Engineer: The target is dehydrogenase/reductase SDR family member 4 from Phlebotomus papatasi.

Target sequence: MGLAIARRLGQEKAKVVVSSRNMDNVNKAVETLKKENIEVVGVKCHISNPEERTNLIQEAVKHFGGIDILMINAGVNPYVGNMIDCPESAWDKAFDVNVKGPFLLTKEVIPLMKKRGGGSMLFMSTVAVYKDAVGLGLYASSKISLLRLTKHLAMELAQDNIRVNCVAPGAIDTTFISEVNRIN

Starting minibinder sequence: MKFRELLETNPEVKELFDKLKEKGYALWINLDTPHRTFKAFIQIMKAMVENGFDDDGPDTILVKEPEEEQ

In silico complex, binder last:
Amino acid sequence: MGLAIARRLGQEKAKVVVSSRNMDNVNKAVETLKKENIEVVGVKCHISNPEERTNLIQEAVKHFGGIDILMINAGVNPYVGNMIDCPESAWDKAFDVNVKGPFLLTKEVIPLMKKRGGGSMLFMSTVAVYKDAVGLGLYASSKISLLRLTKHLAMELAQDNIRVNCVAPGAIDTTFISEVNRIN
Amino acid sequence: MKFRELLETNPEVKELFDKLKEKGYALWINLDTPHRTFKAFIQIMKAMVENGFDDDGPDTILVKEPEEEQ
Repeated sequence: MGLAIARRLGQEKAKVVVSSRNMDNVNKAVETLKKENIEVVGVKCHISNPEERTNLIQEAVKHFGGIDILMINAGVNPYVGNMIDCPESAWDKAFDVNVKGPFLLTKEVIPLMKKRGGGSMLFMSTVAVYKDAVGLGLYASSKISLLRLTKHLAMELAQDNIRVNCVAPGAIDTTFISEVNRIN
Repeated sequence: MKFRELLETNPEVKELFDKLKEKGYALWINLDTPHRTFKAFIQIMKAMVENGFDDDGPDTILVKEPEEEQ
């Protein structure tokens, strides 16, 4: 998903920073996009690491002078099973990577977007926040926070011309109906 | 232009939205706020239609749009 998005935006002459916690994935993405004449920089970043979040932002500003769009698809599913059997470490990891890290990265980007007169942010959630999939309670609990964060950030940042949206890709069924179209 | 108006008046955007729903996406999109980066968001939707839910590629993307022409 991230590579395809970076490609399409780069084809429209956007400058893209691609990031992952796995440097091999970053390097492969950069190599591919450069061969397609796309202006790209790769940065290793584990979204739960504060120094790496700050470095990611600094590299984007250093190379391109600003940030107009932030897309976050980082996430982990560290435990599948009954929630009462979930280890505390799995709870900590899920919320650190799926909620806290994405929010704190957003917080660092907001002032940069304000300087540019606005911007756009996209969070990737999961359809599991709407369906009671057995064993996904921890994952769904962490990812549903992104929906509430999206709503409140969108309200707070509207005056700054910063859009905040969330997309929930389905993991089980291809007939899923958009919640935006069902909310009156 | 608000996204709601774009969705109602632009057949390409409507078709992309419908294709994403067919692929099993739920879209939590604020329809009533202006969107400076509409062209970029259209390209994001196109990429999502063309690809599966998962890939091994990058999971965080930062984008600088091209300089505006006068």

All structures and effects on binding here are computed estimates, untested by experiment.

Could the first edit, Asn30Phe, cost the binder some of its grip?

Analyst: No, the predicted grip tightens. This loop position keeps its backbone hydrogen bond to target Asn165, while the new ring packs against Thr150, Lys151 and Ala154, probably burying helix surface that asparagine leaves uncovered. This variant becomes the parent sequence.

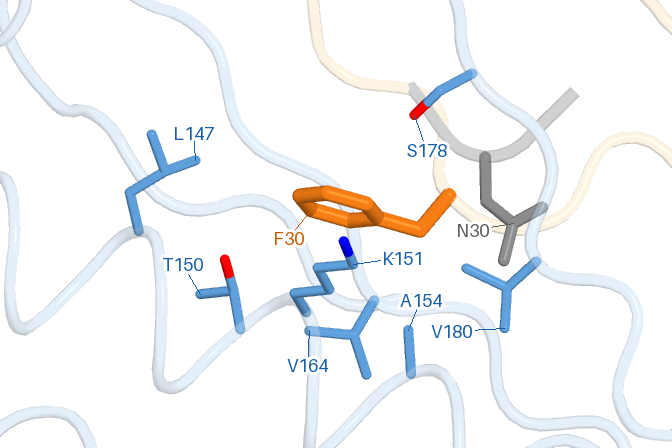
Asn30Phe near target Thr150, Lys151 and Ala154, with the old side chain gray, the new one orange and target residues blue. Dashes in these pictures mark polar contacts in a single prediction; some don't hold up in repeat predictions, and the text doesn't count them.

Engineer: Tell me whether Asp59Ile affects binding.

Analyst: It seems to: predicted binding weakens. In the binder's second strand, Asp59 makes backbone hydrogen bonds with target Ser19, Asn73 and Ala74. Isoleucine loses the last, so its branched bulk may disturb the pairing. Asp59 stays.

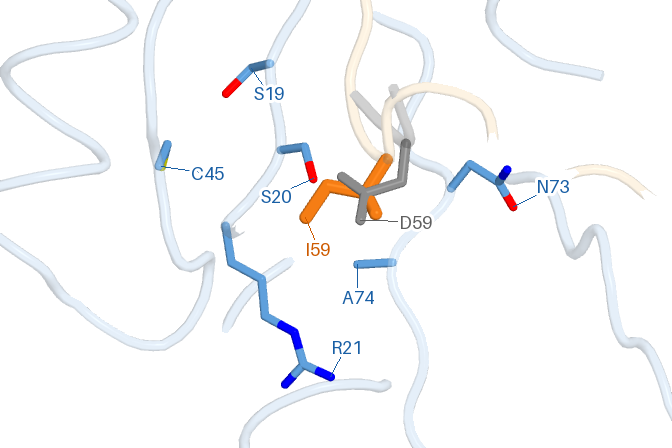
Asp59Ile beside target Ser19, Asn73 and Ala74.

Engineer: Do Asp32Asn, Arg36Asn and Phe41Ile push affinity up or down?

Analyst: Far down in the prediction, with no reliable bound arrangement emerging. In the parent sequence, loop residue Asp32 only grazes the target, Arg36 forms a salt bridge with target Asp68, and helical Phe41 rests on target Leu122. Losing that bridge or ring could matter, but the edits can't be separated. None is kept.

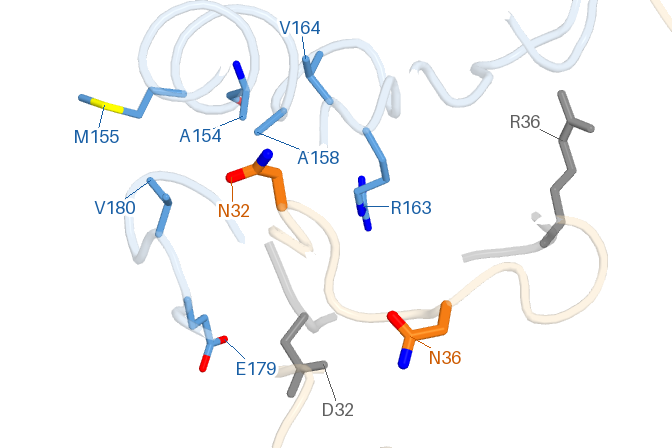
Asp32Asn and Arg36Asn overlaid on the parent sequence's pose, with target Arg163 and Glu179.

Engineer: Could Gly24Tyr, Ala40Glu and Lys46Arg loosen the binder's hold?

Analyst: Yes, the modeled hold loosens, so all are dropped. Tyrosine fills out a loop position to reach target Met1 and Pro169. On the third helix, Glu40 presses a charge against target Leu9 and Ile69, which alanine only brushes, a plausible penalty. Arg46, like lysine, sits by the target's positive Arg8.

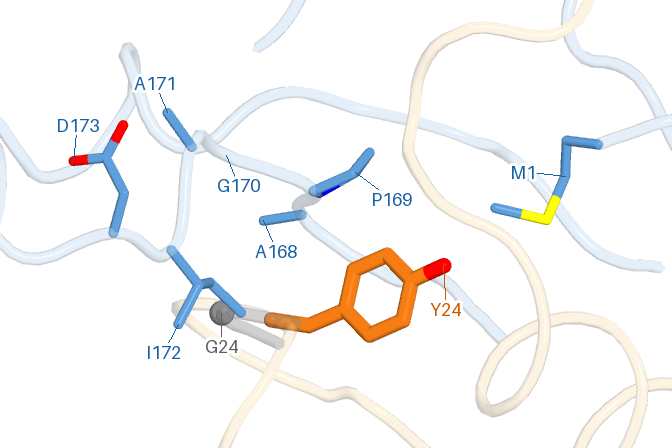
Gly24Tyr near target Met1 and Pro169.

Engineer: Does Leu27Tyr affect binding?

Analyst: It doesn't appear to, in the prediction. Either side chain on this first strand lies against target Val167, so the ring offers no evident advantage. Leu27 remains.

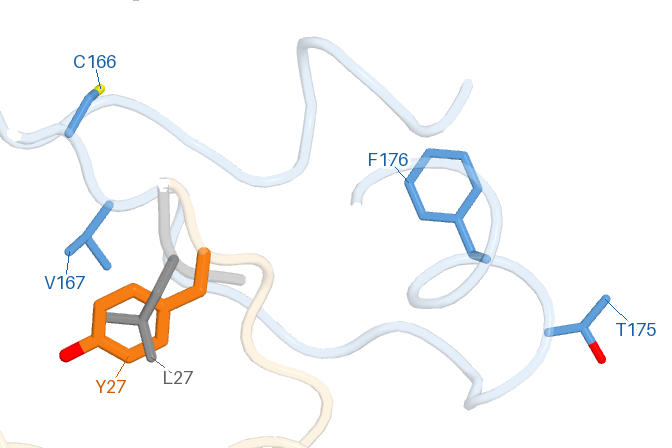
Leu27Tyr beside target Val167.

Engineer: Which way do Glu22Gln and Leu27Ile move affinity?

Analyst: Neither way, the predictions suggest. Position 22, on the second helix, goes from grazing target Ile172 to no stable contact. Ile27 still meets target Val167 and adds a backbone hydrogen bond with Phe176. Position 27 seems tolerant of different hydrophobic shapes, and the parent sequence stands.

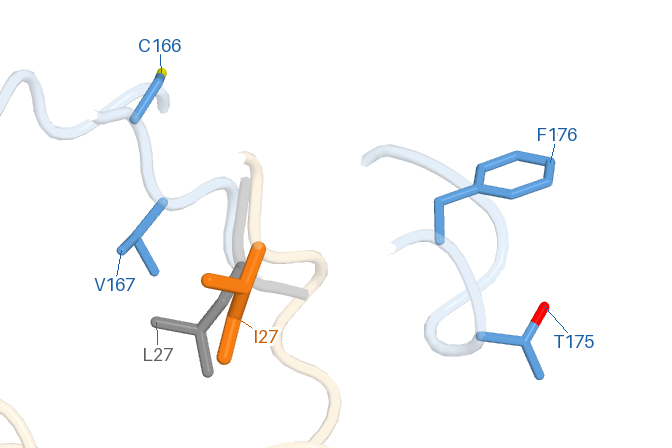
Leu27Ile near target Val167 and Phe176.

Engineer: Might Tyr25Trp and Asp32Ser cost some grip?

Analyst: No, the computed grip tightens. On the first strand, the larger tryptophan keeps tyrosine's contacts with target Val167 and Pro169 and also reaches Met1. Ser32 hydrogen-bonds to target Arg163, whereas aspartate merely skims Glu179, a like charge. Either edit could help, and both enter the parent sequence.

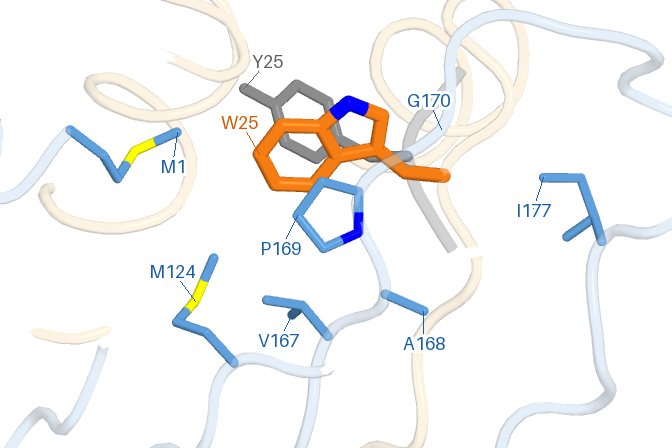
Tyr25Trp among target Met1, Val167 and Pro169.

Engineer: Tell me whether Pro34Ile and Thr60Ile change binding.

Analyst: They seem to: modeled binding weakens. Loop position 34 hardly meets target Arg163 either way. Strand residue Ile60 keeps its backbone pairing with target Ser19 and adds packing against Ile47, Leu56 and Leu105. Those gains don't explain the decline, though binder Ile29 loses its backbone bond with target Arg182. Neither edit is retained.

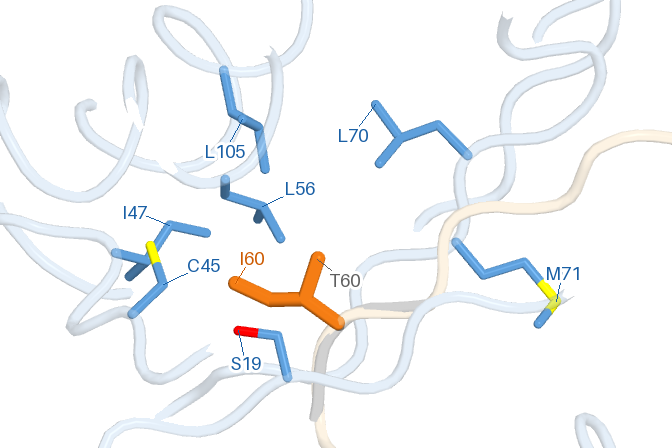
Thr60Ile near target Ile47, Leu56 and Leu105.

Engineer: What's your view of Trp28Glu, Pro34Ile and Met48Tyr: affinity up or down?

Analyst: Sharply down, as predicted, and all are discarded. On the first strand, Trp28 packs against target Leu147 and Cys166. Glutamate keeps those contacts and hydrogen-bonds to Tyr130, but its charge may suit this greasy patch poorly. Ile34 makes no lasting contact. On the third helix, Tyr48 extends beyond methionine's partners, target Met1 and Val167, to Ile5, Met71, Leu122 and Met124, possibly crowding them.

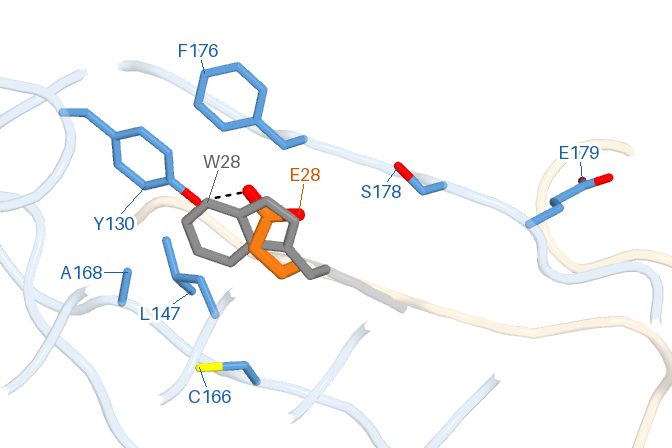
Trp28Glu beside target Tyr130, Leu147 and Cys166.

Engineer: Could Lys2Thr, Phe30Asn and His35Asn weaken the grip?

Analyst: Yes, the expected grip loosens. All three lie in loops. Thr2 loses lysine's contact with target Asn184, while Asn35 keeps histidine's bond to the backbone of target Asn161. Asn30 gives up target Thr150 and Lys151, reversing the first trial's edit, which makes it the likeliest cause. The parent sequence is unchanged.

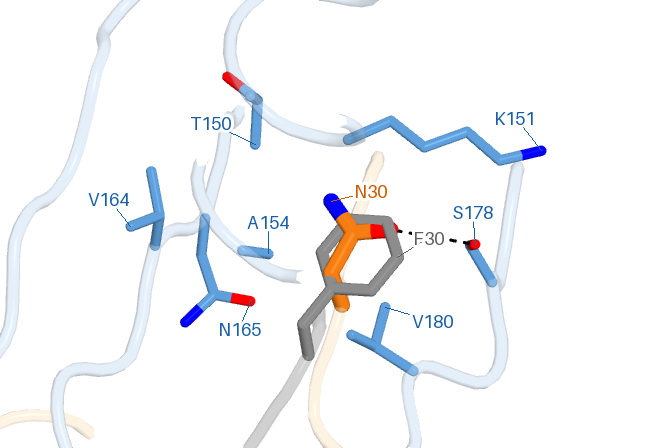
Phe30Asn near target Thr150, Lys151 and Ala154.

Engineer: Do Leu6Asp, Ile29Asn and Lys64Leu affect binding?

Analyst: Apparently so: predicted binding weakens greatly, and none is kept. Position 6 makes no stable target contact, though aspartate could unsettle the binder's first helix. In the loop, Asn29 trades isoleucine's contacts with target Asn165 and Arg182 for Thr150, Lys151 and Val164. Strand residue Leu64 removes a like charge near target Arg116 but loses a hydrogen bond to the backbone of Phe64. No single cause stands out.

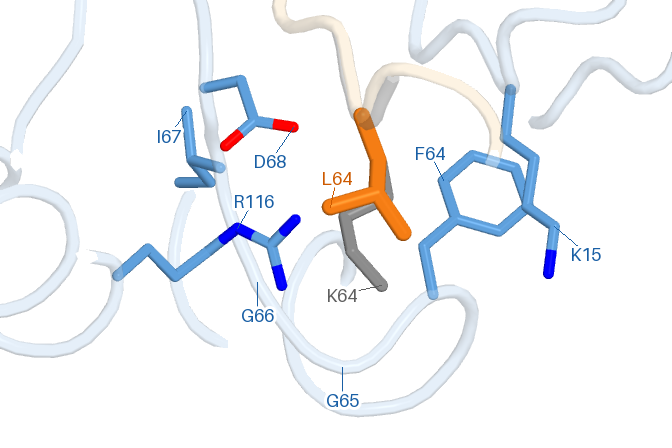
Lys64Leu near target Lys15, Phe64 and Arg116.

Engineer: Do Arg4Gln, Lys46Arg and Phe53Val raise or lower affinity?

Analyst: They lower the modeled affinity and are dropped. Position 4, on the first helix, has no persistent target contact, and Arg46 leaves the like charge beside target Arg8. Loop residue Val53 still touches target Pro169, but presumably covers less of it than phenylalanine does.

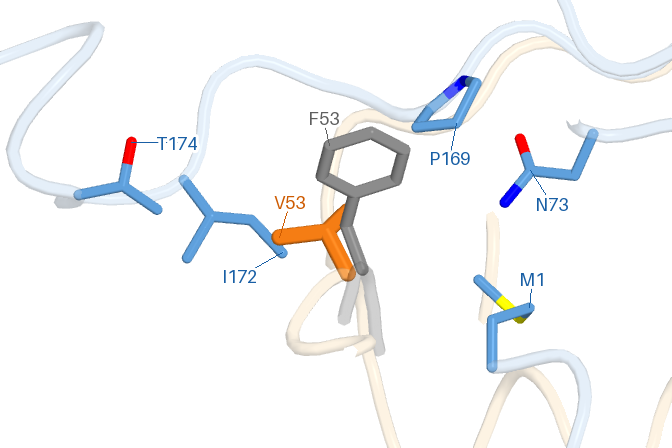
Phe53Val beside target Pro169.

Engineer: Could Met48Ser cost the binder its grip?

Analyst: Yes, the predicted grip loosens greatly. Methionine reaches from the third helix to target Met1 and Val167, while short, polar serine only brushes Met1 and Ile5. That probably leaves a hydrophobic space unfilled. Met48 stays.

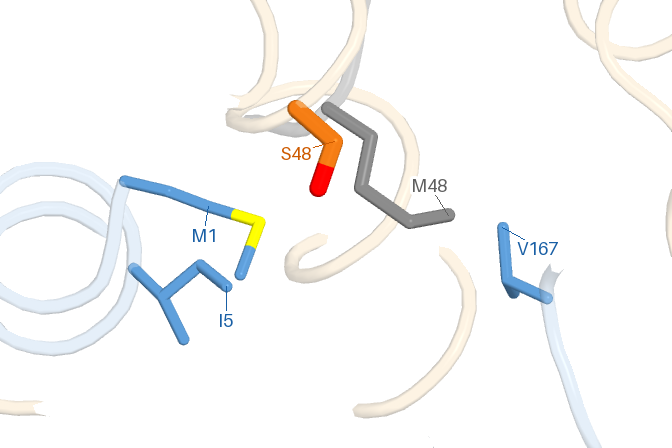
Met48Ser near target Met1, Ile5 and Val167.

Engineer: Tell me whether Phe17Tyr, Ile61Leu and Glu65Leu affect binding.

Analyst: They seem to: computed binding improves. Position 17, on the second helix, forms no steady target contact. Strand residue Leu61 keeps isoleucine's packing against target Gly2, Val18 and Met71 and adds Ile5 and Ala6. In the following loop, Leu65 retains contact with target Asp68 and Ile69 while removing a negative charge beside Asp68. Better packing and less repulsion may both contribute. All three join the parent sequence.

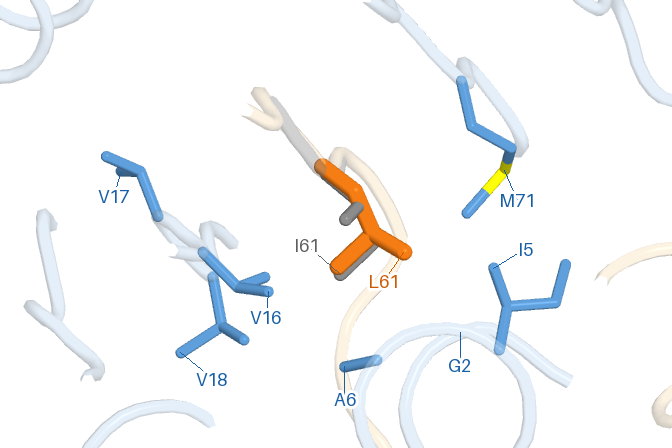
Ile61Leu among target Ile5, Ala6, Val18 and Met71.

Engineer: Which way do Trp28Glu and Met48Tyr push affinity now?

Analyst: Down, in the prediction. Glu28 keeps the hydrogen bond to target Tyr130 that tryptophan makes here, but loses Leu147. Tyr48 again adds contacts, including target Leu122 and Met124. The pair is unfavorable even with Pro34 intact, though neither edit is isolated. Both are left out.

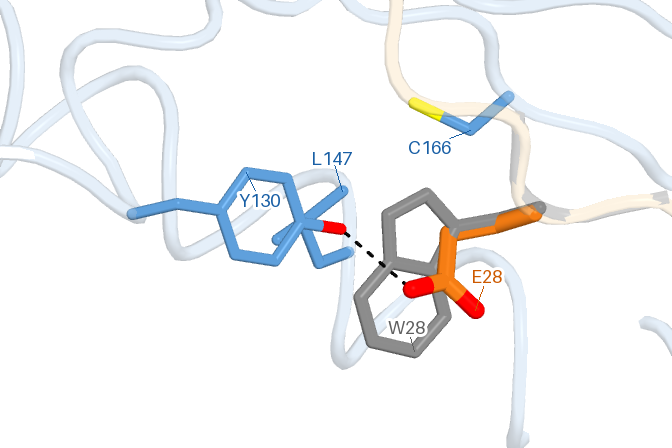
Trp28Glu with target Tyr130, Leu147 and Cys166.

Engineer: Which design comes out best overall?

Analyst: The parent sequence carrying Phe17Tyr, Tyr25Trp, Asn30Phe, Asp32Ser, Ile61Leu and Glu65Leu. It is predicted to bind far better than the starting design, with a confidently modeled interface.

Final sequence: MKFRELLETNPEVKELYDKLKEKGWALWIFLSTPHRTFKAFIQIMKAMVENGFDDDGPDTLLVKLPEEEQ

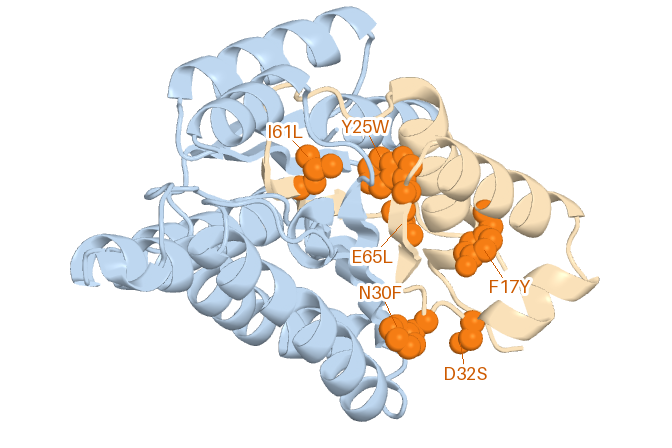
The final complex, with the target pale blue, the binder pale orange and side chains that differ from the start as orange spheres.

Engineer: What does this target want from a binder?

Analyst: The predictions favor two strands that pair with the target's backbone, around binder positions 25 to 28 and 59 to 64, supported by hydrophobic side chains. The clearest single-edit evidence supports Phe30 against target Thr150, Lys151 and Ala154, Met48 against Met1 and Val167, and aspartate over isoleucine at 59.

Combined edits suggest large aromatics at binder positions 25 and 28, leucine at 61, an uncharged residue at 65, and serine at 32 to meet target Arg163. Binder Arg36 and Glu50 supply salt bridges to target Asp68 and Arg8, while position 27 accepts several hydrophobic residues.

The predictions argue against small polar residues at 30 or 48 and, less firmly, against charges at 28 or 40. Extra contacts alone are a poor guide, since variants with Ile60 or Tyr48 gain them and still have weaker predicted binding.